The target is a ubiquitin-like domain-containing protein from Eubacteriales, possibly a single domain of it.

Target sequence: MIMVDVTVPSVGRQYNFSLEEQTPISLLIAEISEVICQKEGCRLDGDSQNLHMCSRDRQCILSGGATLSQYGIENGAQLILV

Starting nanobody, numbered sequentially along the chain: QVQLVESGGALVQPGGSLRLSCAASGFTLSNYNMRWYRQAPGKEREWVAGITARTGYTSYEDSVKGRFTISRDDARNTVYLQMNSLKPEDTAVYYCAKINSILDSGEFAYWGQGTQVTVSS

This is the structural model for those sequences.
């Protein structure tokens, strides 16, 4: 489990999540999207498969087939969901 | 009071099939992300499959992809794991998990008690 900050520009907010670093990033994106939509009473545009997770610190788009641990992402990481 | 009750675990021969059930009470199952995990003796609990709230997007760990299917019956408030082409390495206690919102703070998930699956020749 790691604690990360996820900035979601389409909502204009930042969230702190506790994530399993060994879970495929594509599932994390889908789950995070549902949590944010339920909290905000909104829908992120399109389905979650069109969203990307980016690492601010590593300045790259993370592959949905990989895990956060494979990218060496640790506690306090700054992520962006676009 | 949240409750998850797994069932359907059994002893089967390699190549066999099982369907696990996870009956939920105390919450509306379709409002939460749900996952199946498994834990073999002496190993850490590992993720197997997941299904998202509302949209029902499914995902699988690589070793079970094509063999296992997660599904949800909203009318019965139940999550299933259909397991086909079972192998000895699938032997484990299988747990259903309700993934709590991180925004609620506290624990990552609520866990069921588990159901034993044994694949042995």
């Amino acid at each position: 489990m790691i604690m990360v900050d996820v900035t979601v520009p389409s909502v204009g907010r930042q969230y702190n999540f506790s994530l399993e670093e060994q879970t495929p990033i594509s599932l994390l994106i889908a789950e995070i999207s549902e949590v944010i939509c339920q909290k905000e009473g909104c829908r992120l545009d399109g389905d979650s498969q069109n969203l990307h997770m980016c690492s601010r610190d590593r300045q790259c788009i993370l592959s949905g087939g990989a895990t956060l641990s494979q990218y060496g992402i640790e506690n306090g990481a700054q992520l962006i969901l676009v | 009071q949240v409750q998850l009750v797994e069932s359907g675990g059994a002893l089967v021969q390699p190549g066999g099939s099982l369907r696990l059930s996870c009956a939920a009470s105390g919450f509306t199952l379709s409002n939460y992300n749900m996952r199946w995990y498994r834990q073999a003796p002496g190993k850490e609990r590992e993720w197997v499959a997941g299904i998202t709230a509302r949209t029902g997007y499914t995902s699988y760990e690589d070793s079970v992809k094509g063999r296992f299917t997660i599904s949800r019956d909203d009318a019965r408030n139940t999550v299933y794991l259909q397991m086909n082409s079972l192998k000895p390495e699938d032997t484990a206690v299988y747990y259903c998990a309700k993934i709590n919102s991180i925004l609620d703070s506290g624990e990552f998930a609520y866990w069921g008690q588990g159901t034993q699956v044994t694949v042995s020749s």

All structures and binding effects here are computed, not measured.

## Variant 1: L103Y

So here's the deal with L103Y: it is predicted to bind better than the starting design. In the binder's CDR3, L103 rests against target Y15, V35 and K39, whereas the tyrosine only grazes target M3 and N16. Those sparse contacts don't explain the gain, but this variant becomes the incumbent, the design on which the next mutations are made.

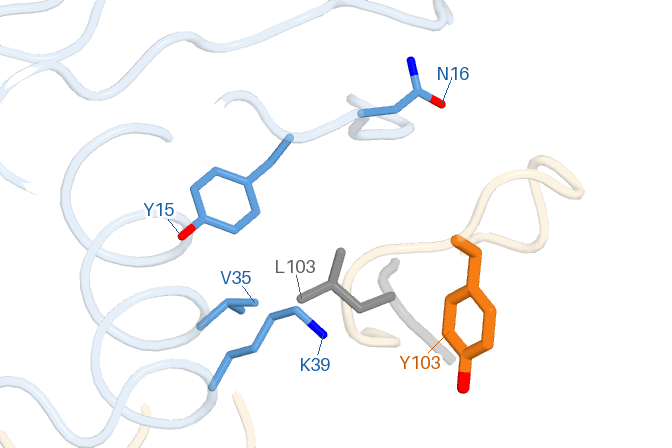
L103Y, with the old side chain in gray, the new one in orange, and target Y15, N16, V35 and K39 in blue. Each close-up shows one of several predicted models, with close polar atoms joined by dashes; the text follows the consensus of the predictions, so the two can differ.

## Variant 2: N31Y

Logged N31Y, in CDR1. Predicted affinity for the target: worsened. Binder position 31 hydrogen-bonds to target Q38 through its backbone with either side chain. The larger ring adds no contact, and the cause of the penalty is unclear. The incumbent keeps N31.

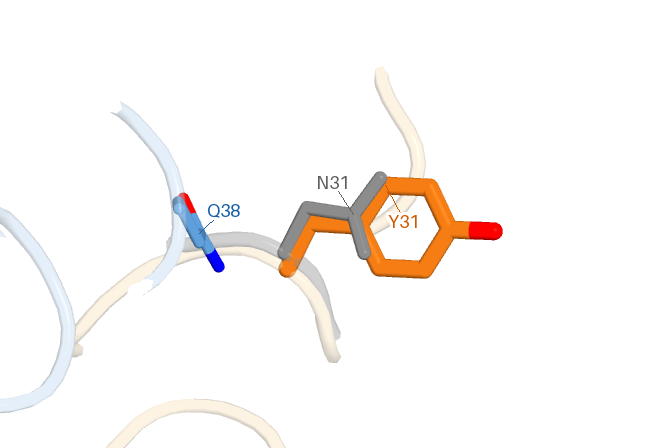
N31Y beside target Q38.

## Variant 3: G50E/R54P/I102T

G50E/R54P/I102T appears highly detrimental to predicted binding. In the incumbent, CDR2's G50 skims target L27, and R54 forms a salt bridge with target E34 while leaning on Q38. CDR3's I102 contacts target F17 and V35.

The variant has no reliable bound structure. Adding an acid near an acidic helix, removing a salt bridge and shrinking a hydrophobic side chain could each hurt. None of the mutations is kept.

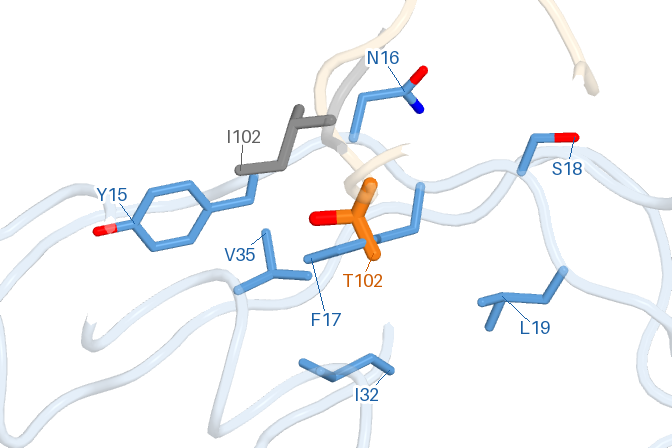
I102T, with the variant overlaid on the earlier design's pose, near target F17, I32 and V35.

## Variant 4: Y57M

Here's the deal with Y57M: it is expected to bind far worse. Y57, in CDR2, lies across target L27, A30 and Q49, and with methionine there the binder cannot be placed with confidence. A flexible chain probably substitutes poorly for a flat, rigid ring on this helical surface, even though it is hydrophobic. Y57 stays.

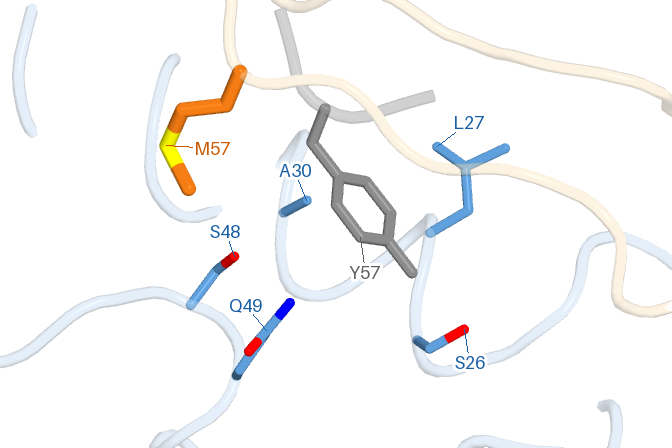
Y57M among target S26, L27, A30, S48 and Q49.

## Variant 5: T55S

Next is T55S, in CDR2. Predicted affinity: improved. T55 hydrogen-bonds to target E34, while the serine only brushes it, and nearby binder Y57 gains packing against target S26. Dropping the methyl group may let the loop settle more comfortably, which would outweigh the lost hydrogen bond. T55S joins L103Y in the incumbent.

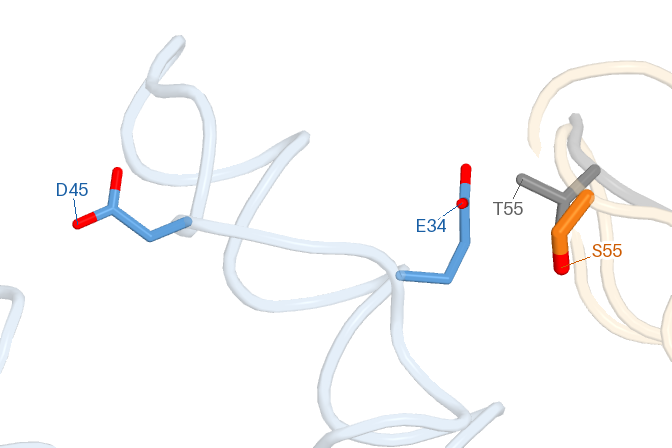
T55S near target E34 and D45.

## Variant 6: S101H/I102F/E107K

S101H/I102F/E107K, all in CDR3, appears beneficial to modelled binding. H101 retains the serine's contact with target F17 and its backbone pairing with S18, adding packing against target E31 and I32 and a hydrogen bond to E31. F102 covers target F17 and V35, as isoleucine does, and extends to K39. Binder position 107 has no lasting contact before or after.

Fuller coverage between the target's strand and helix is a plausible explanation, though no single mutation can be credited. All three are carried forward.

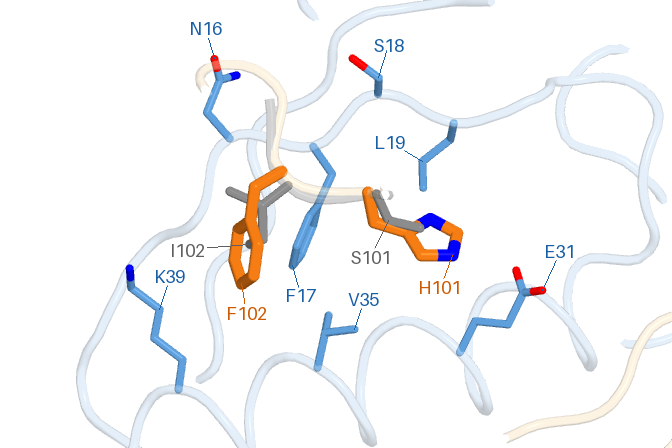
S101H and I102F with target F17, S18, E31, V35 and K39.

## Variant 7: R35G/G50L

The story with R35G/G50L is that it is predicted to bind far worse. The incumbent's R35, in CDR1, forms salt bridges with target E20 and E31, and its G50 just reaches target L27. The variant yields no trustworthy pose. Losing the positive charge between those glutamates is a likely cause, although the bulkier leucine may contribute. The incumbent stands.

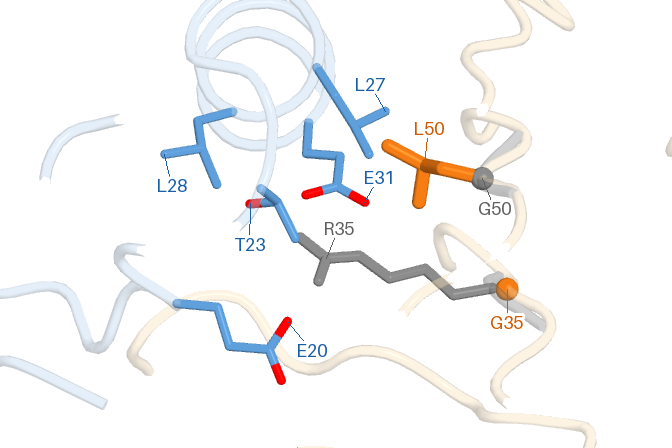
R35G/G50L superimposed on the earlier design's pose, with target E20, T23, L27 and E31.

## Variant 8: G50I/Y103F/F108W

Logged G50I/Y103F/F108W. Computed affinity: worsened. I50 now presses against target L27 and E31, while binder Y57 loses its contact with L27 and its hydrogen bond to target S26. In CDR3, W108 keeps the phenylalanine's contact with target M1 but loses E20.

By now the incumbent's Y103 sits against target M3, N16 and F17, pairing backbones with N16, and F103 does the same. That points tentatively to crowding at binder position 50 or a poorer fit at 108. All three mutations are dropped.

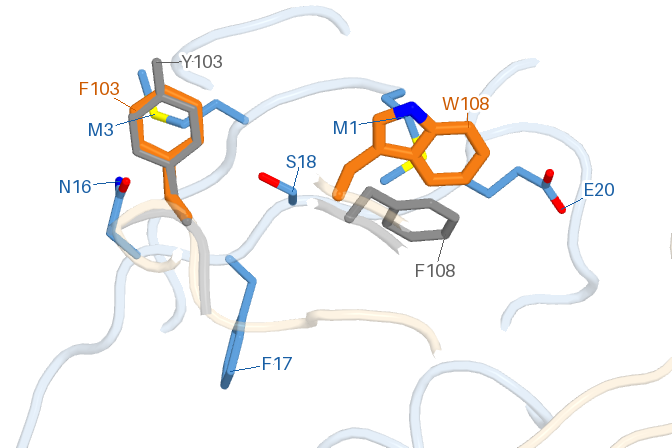
Y103F and F108W with target M1, M3, N16, F17 and E20.

## Variant 9: N33A/H101D

N33A/H101D looks severely detrimental to predicted binding. In CDR1, A33 still touches target E31 but lacks the asparagine's hydrogen bond to its backbone. D101 gives up the histidine's contacts with target F17, S18, E31 and I32, and merely grazes V35.

Contacts shift elsewhere too: binder A53 and R54 gain backbone hydrogen bonds to target E34, but R54's salt bridge goes, as does the bond from binder N31 to target Q38. Repulsion between the aspartate and target E31 is plausible, though inseparable from the effect of N33A. Neither mutation is kept.

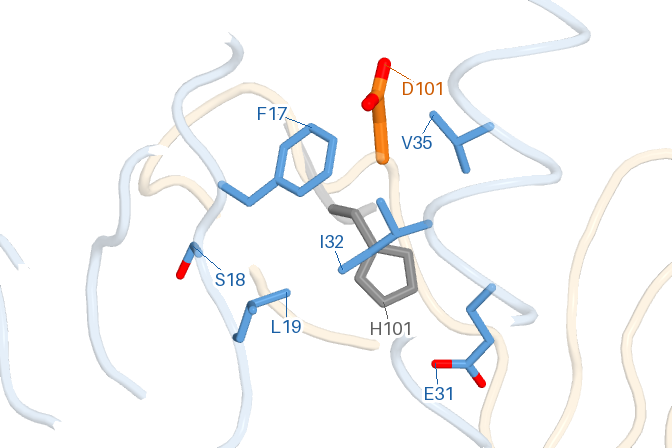
H101D among target F17, S18, E31, I32 and V35.

## Variant 10: Y57T

So here's the deal with Y57T: it is expected to bind worse. The tyrosine hydrogen-bonds to target S26 and covers L27, A30 and Q49, while threonine retains only A30. It seems too short to span the patch, and a new hydrogen bond from binder H101 to the backbone of target S18 doesn't compensate. The incumbent keeps Y57.

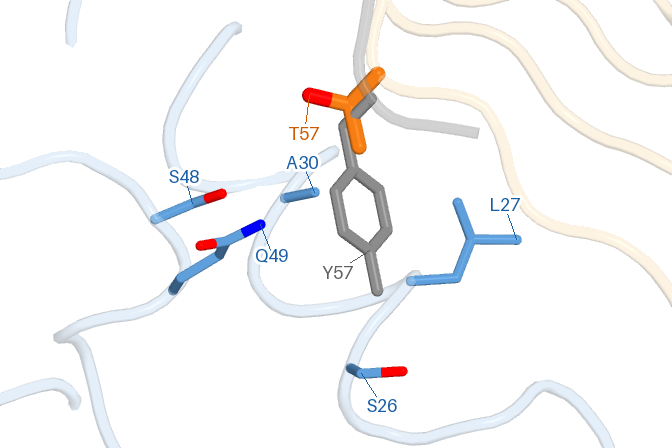
Y57T facing target S26, L27, A30 and Q49.

## Variant 11: Y57D

Now Y57D. Predicted affinity: greatly worsened. Aspartate trades all of the tyrosine's contacts for a hydrogen bond to target S48, and binder H101 loses touch with target I32. A small, charged group is probably a poor cover for the nonpolar side chains of target L27 and A30. The incumbent is unchanged.

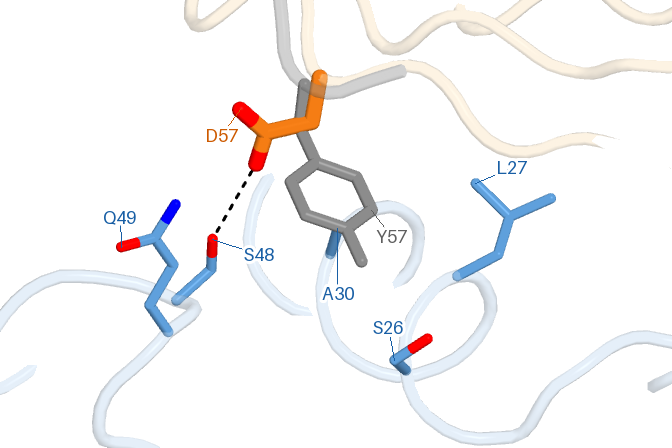
Y57D with target S26, L27, A30, S48 and Q49.

## Variant 12: R35K

R35K appears strongly detrimental to computed binding. Lysine keeps the salt bridge to target E31 and hydrogen-bonds to T23, but loses arginine's bridge to E20. Binder Y37 also stops packing against target E20, and binder H101 loses its hydrogen bond to target E31 and its contact with I32, despite small gains elsewhere in CDR3.

Charge alone seems insufficient here. Arginine's broad guanidinium group can engage both glutamates in a way that lysine's amine apparently cannot. R35 stays.

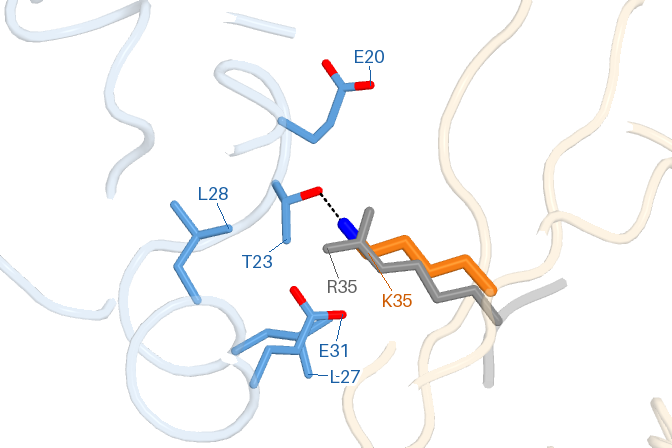
R35K near target E20, T23 and E31.

## Variant 13: H101S/F102W

Here's how H101S/F102W fares: it is predicted to bind better. Returning to serine gives up the contacts with target E31 and I32 but preserves F17 and the backbone pairing with S18. W102 holds the phenylalanine's contacts with target F17, V35 and K39, and adds Y15 and I36.

The larger indole plausibly fills the hydrophobic space between strand and helix more completely, although the tryptophan is not tested alone. The incumbent takes both mutations.

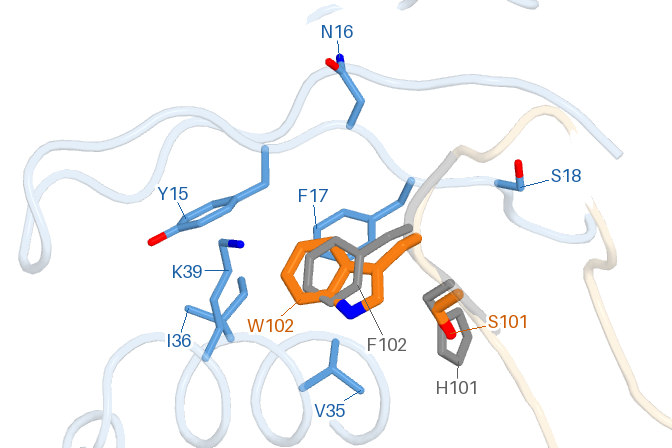
H101S/F102W with target Y15, F17, S18, V35, I36 and K39.

## Variant 14: N33D/Y57F

Logged N33D/Y57F. Modelled affinity: sharply worsened. The incumbent's N33 lies against target E31 and hydrogen-bonds to its backbone, while its Y57 bonds to target S26 and covers the adjoining patch. No dependable pose emerges for the variant. Aspartate would replace a hydrogen-bond donor with a negative charge beside a glutamate, and phenylalanine lacks the hydroxyl, so either could be responsible. Both are discarded.

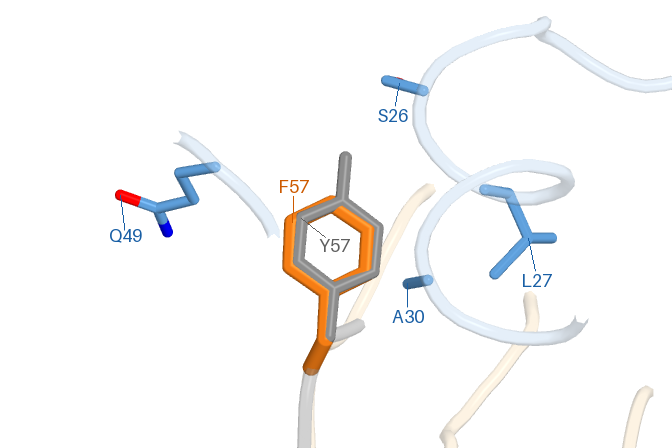
Y57F beside target S26, L27, A30 and Q49.

## Variant 15: R54F/Y57F

R54F/Y57F appears very damaging to predicted binding. F54 rests against target E34 and Q38 and makes a backbone hydrogen bond to E34, but arginine's salt bridge is gone. F57 preserves the ring's packing and loses the hydrogen bond to target S26. Nearby, binder T52 and S55 gain contacts with target E34 as binder A53 loses its own.

This suggests that packing cannot replace the lost polar interactions, without showing which matters more. The incumbent keeps R54 and Y57.

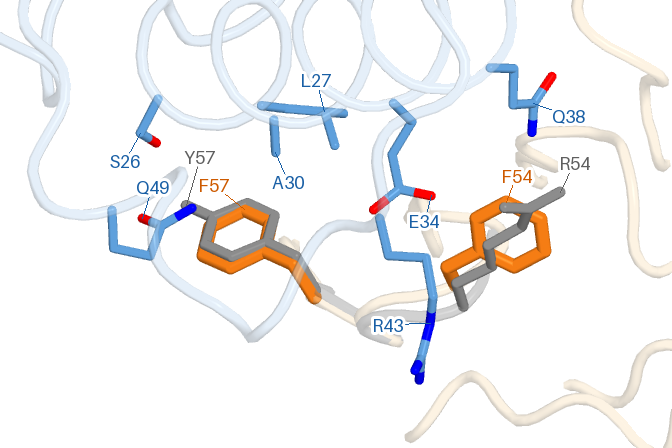
R54F/Y57F with target S26, L27, A30, E34, Q38 and Q49.

## Variant 16: Y103L

The deal with Y103L, a return to the starting residue, is that it is expected to bind far worse. Tyrosine lies against target M3, N16 and F17 and pairs with the N16 backbone, whereas leucine finds no stable contact. Binder S101 also lets go of target F17 and S18, and binder W102 loses target V35. The ring probably helps hold this whole stretch of CDR3 along the target's strand. Y103 stays.

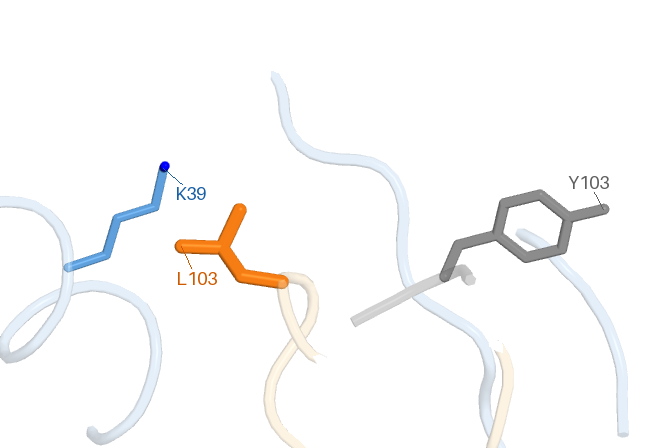
Y103L near target K39, with the old binder overlaid on the new pose.

## Variant 17: S101M

Logged S101M. Predicted affinity: about the same. Methionine keeps the serine's contact with target F17 and backbone pairing with S18, and also reaches E31, I32 and V35. The extra packing brings no clear benefit. Serine, histidine and methionine all support the backbone pairing, which may matter more here than side-chain size. The incumbent retains S101.

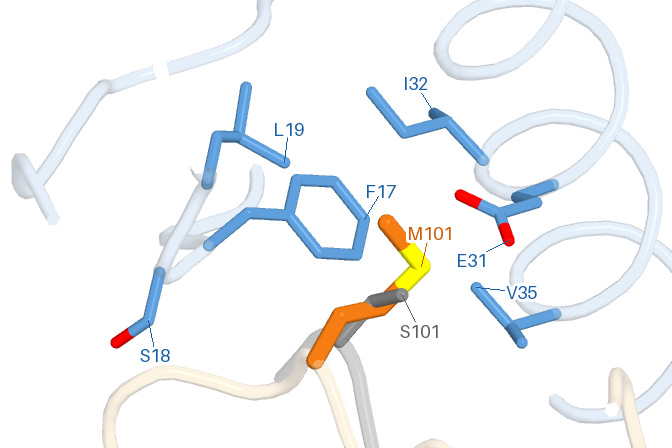
S101M among target F17, S18, E31, I32 and V35.

## Variant 18: G50S/A53L/S101G

G50S/A53L/S101G appears highly detrimental to modelled binding. In the incumbent, G50 skims target L27, A53 sits against target E34, and S101 meets target F17 and S18. The variant has no convincing bound arrangement. Larger CDR2 residues might crowd the helix, and glycine might loosen CDR3, but the effects cannot be separated. None is adopted.

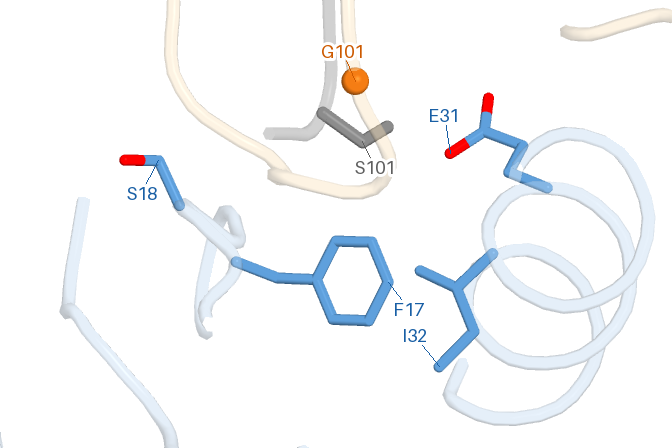
S101G, with the variant placed on the earlier design's pose, near target F17, S18, E31 and I32.

## What the predictions favor

The best design overall is variant 13, which differs from the start by T55S/I102W/L103Y/E107K. It is predicted to bind far better than the starting nanobody, and its interface is modelled with confidence.

Final sequence: QVQLVESGGALVQPGGSLRLSCAASGFTLSNYNMRWYRQAPGKEREWVAGITARSGYTSYEDSVKGRFTISRDDARNTVYLQMNSLKPEDTAVYYCAKINSWYDSGKFAYWGQGTQVTVSS

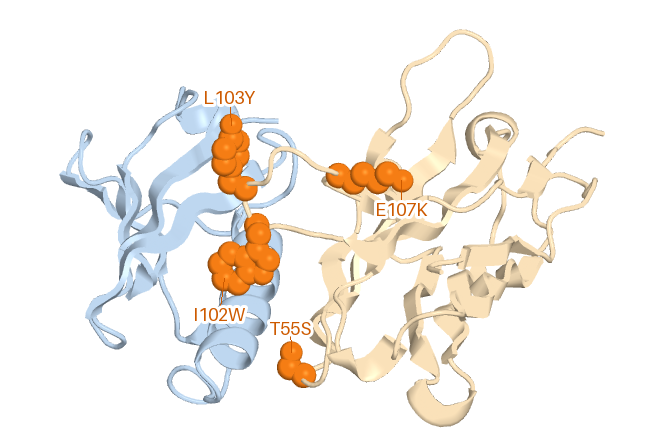
The final complex, with the target in pale blue, the binder in pale orange and the side chains that differ from the start as orange spheres.

In CDR3, the predictions favor backbone pairing with the target's strand, supported by large aromatic side chains. Binder S101 and Y103 pair with target S18 and N16, while W102 fills the hydrophobic patch around target Y15, F17, V35 and I36. Position 101 accepts serine or methionine, but tyrosine clearly beats leucine at 103. Binder F108 covers target M1, S18 and E20, whereas K107 has no demonstrated role.

Against the target's acidic residues, the favored partners are arginines and hydrogen-bond donors. Binder R35 bridges target E20 and E31, where even lysine falls far short. Binder R54 pairs with target E34, and binder N33 bonds to the backbone of target E31, though both are only mutated in combinations. On the patch formed by target S26, L27, A30 and Q49, tyrosine is preferred at binder position 57, with serine nearby at 55. The framework's Y37 and W47 also contact the target but are untested.

The predictions argue against removing the ring at binder position 57 or 103, or replacing R35. With less certainty, because the evidence comes from combined mutations, they also disfavor acids at 33 or 101, losing the hydroxyl of Y57, and anything larger than glycine at 50.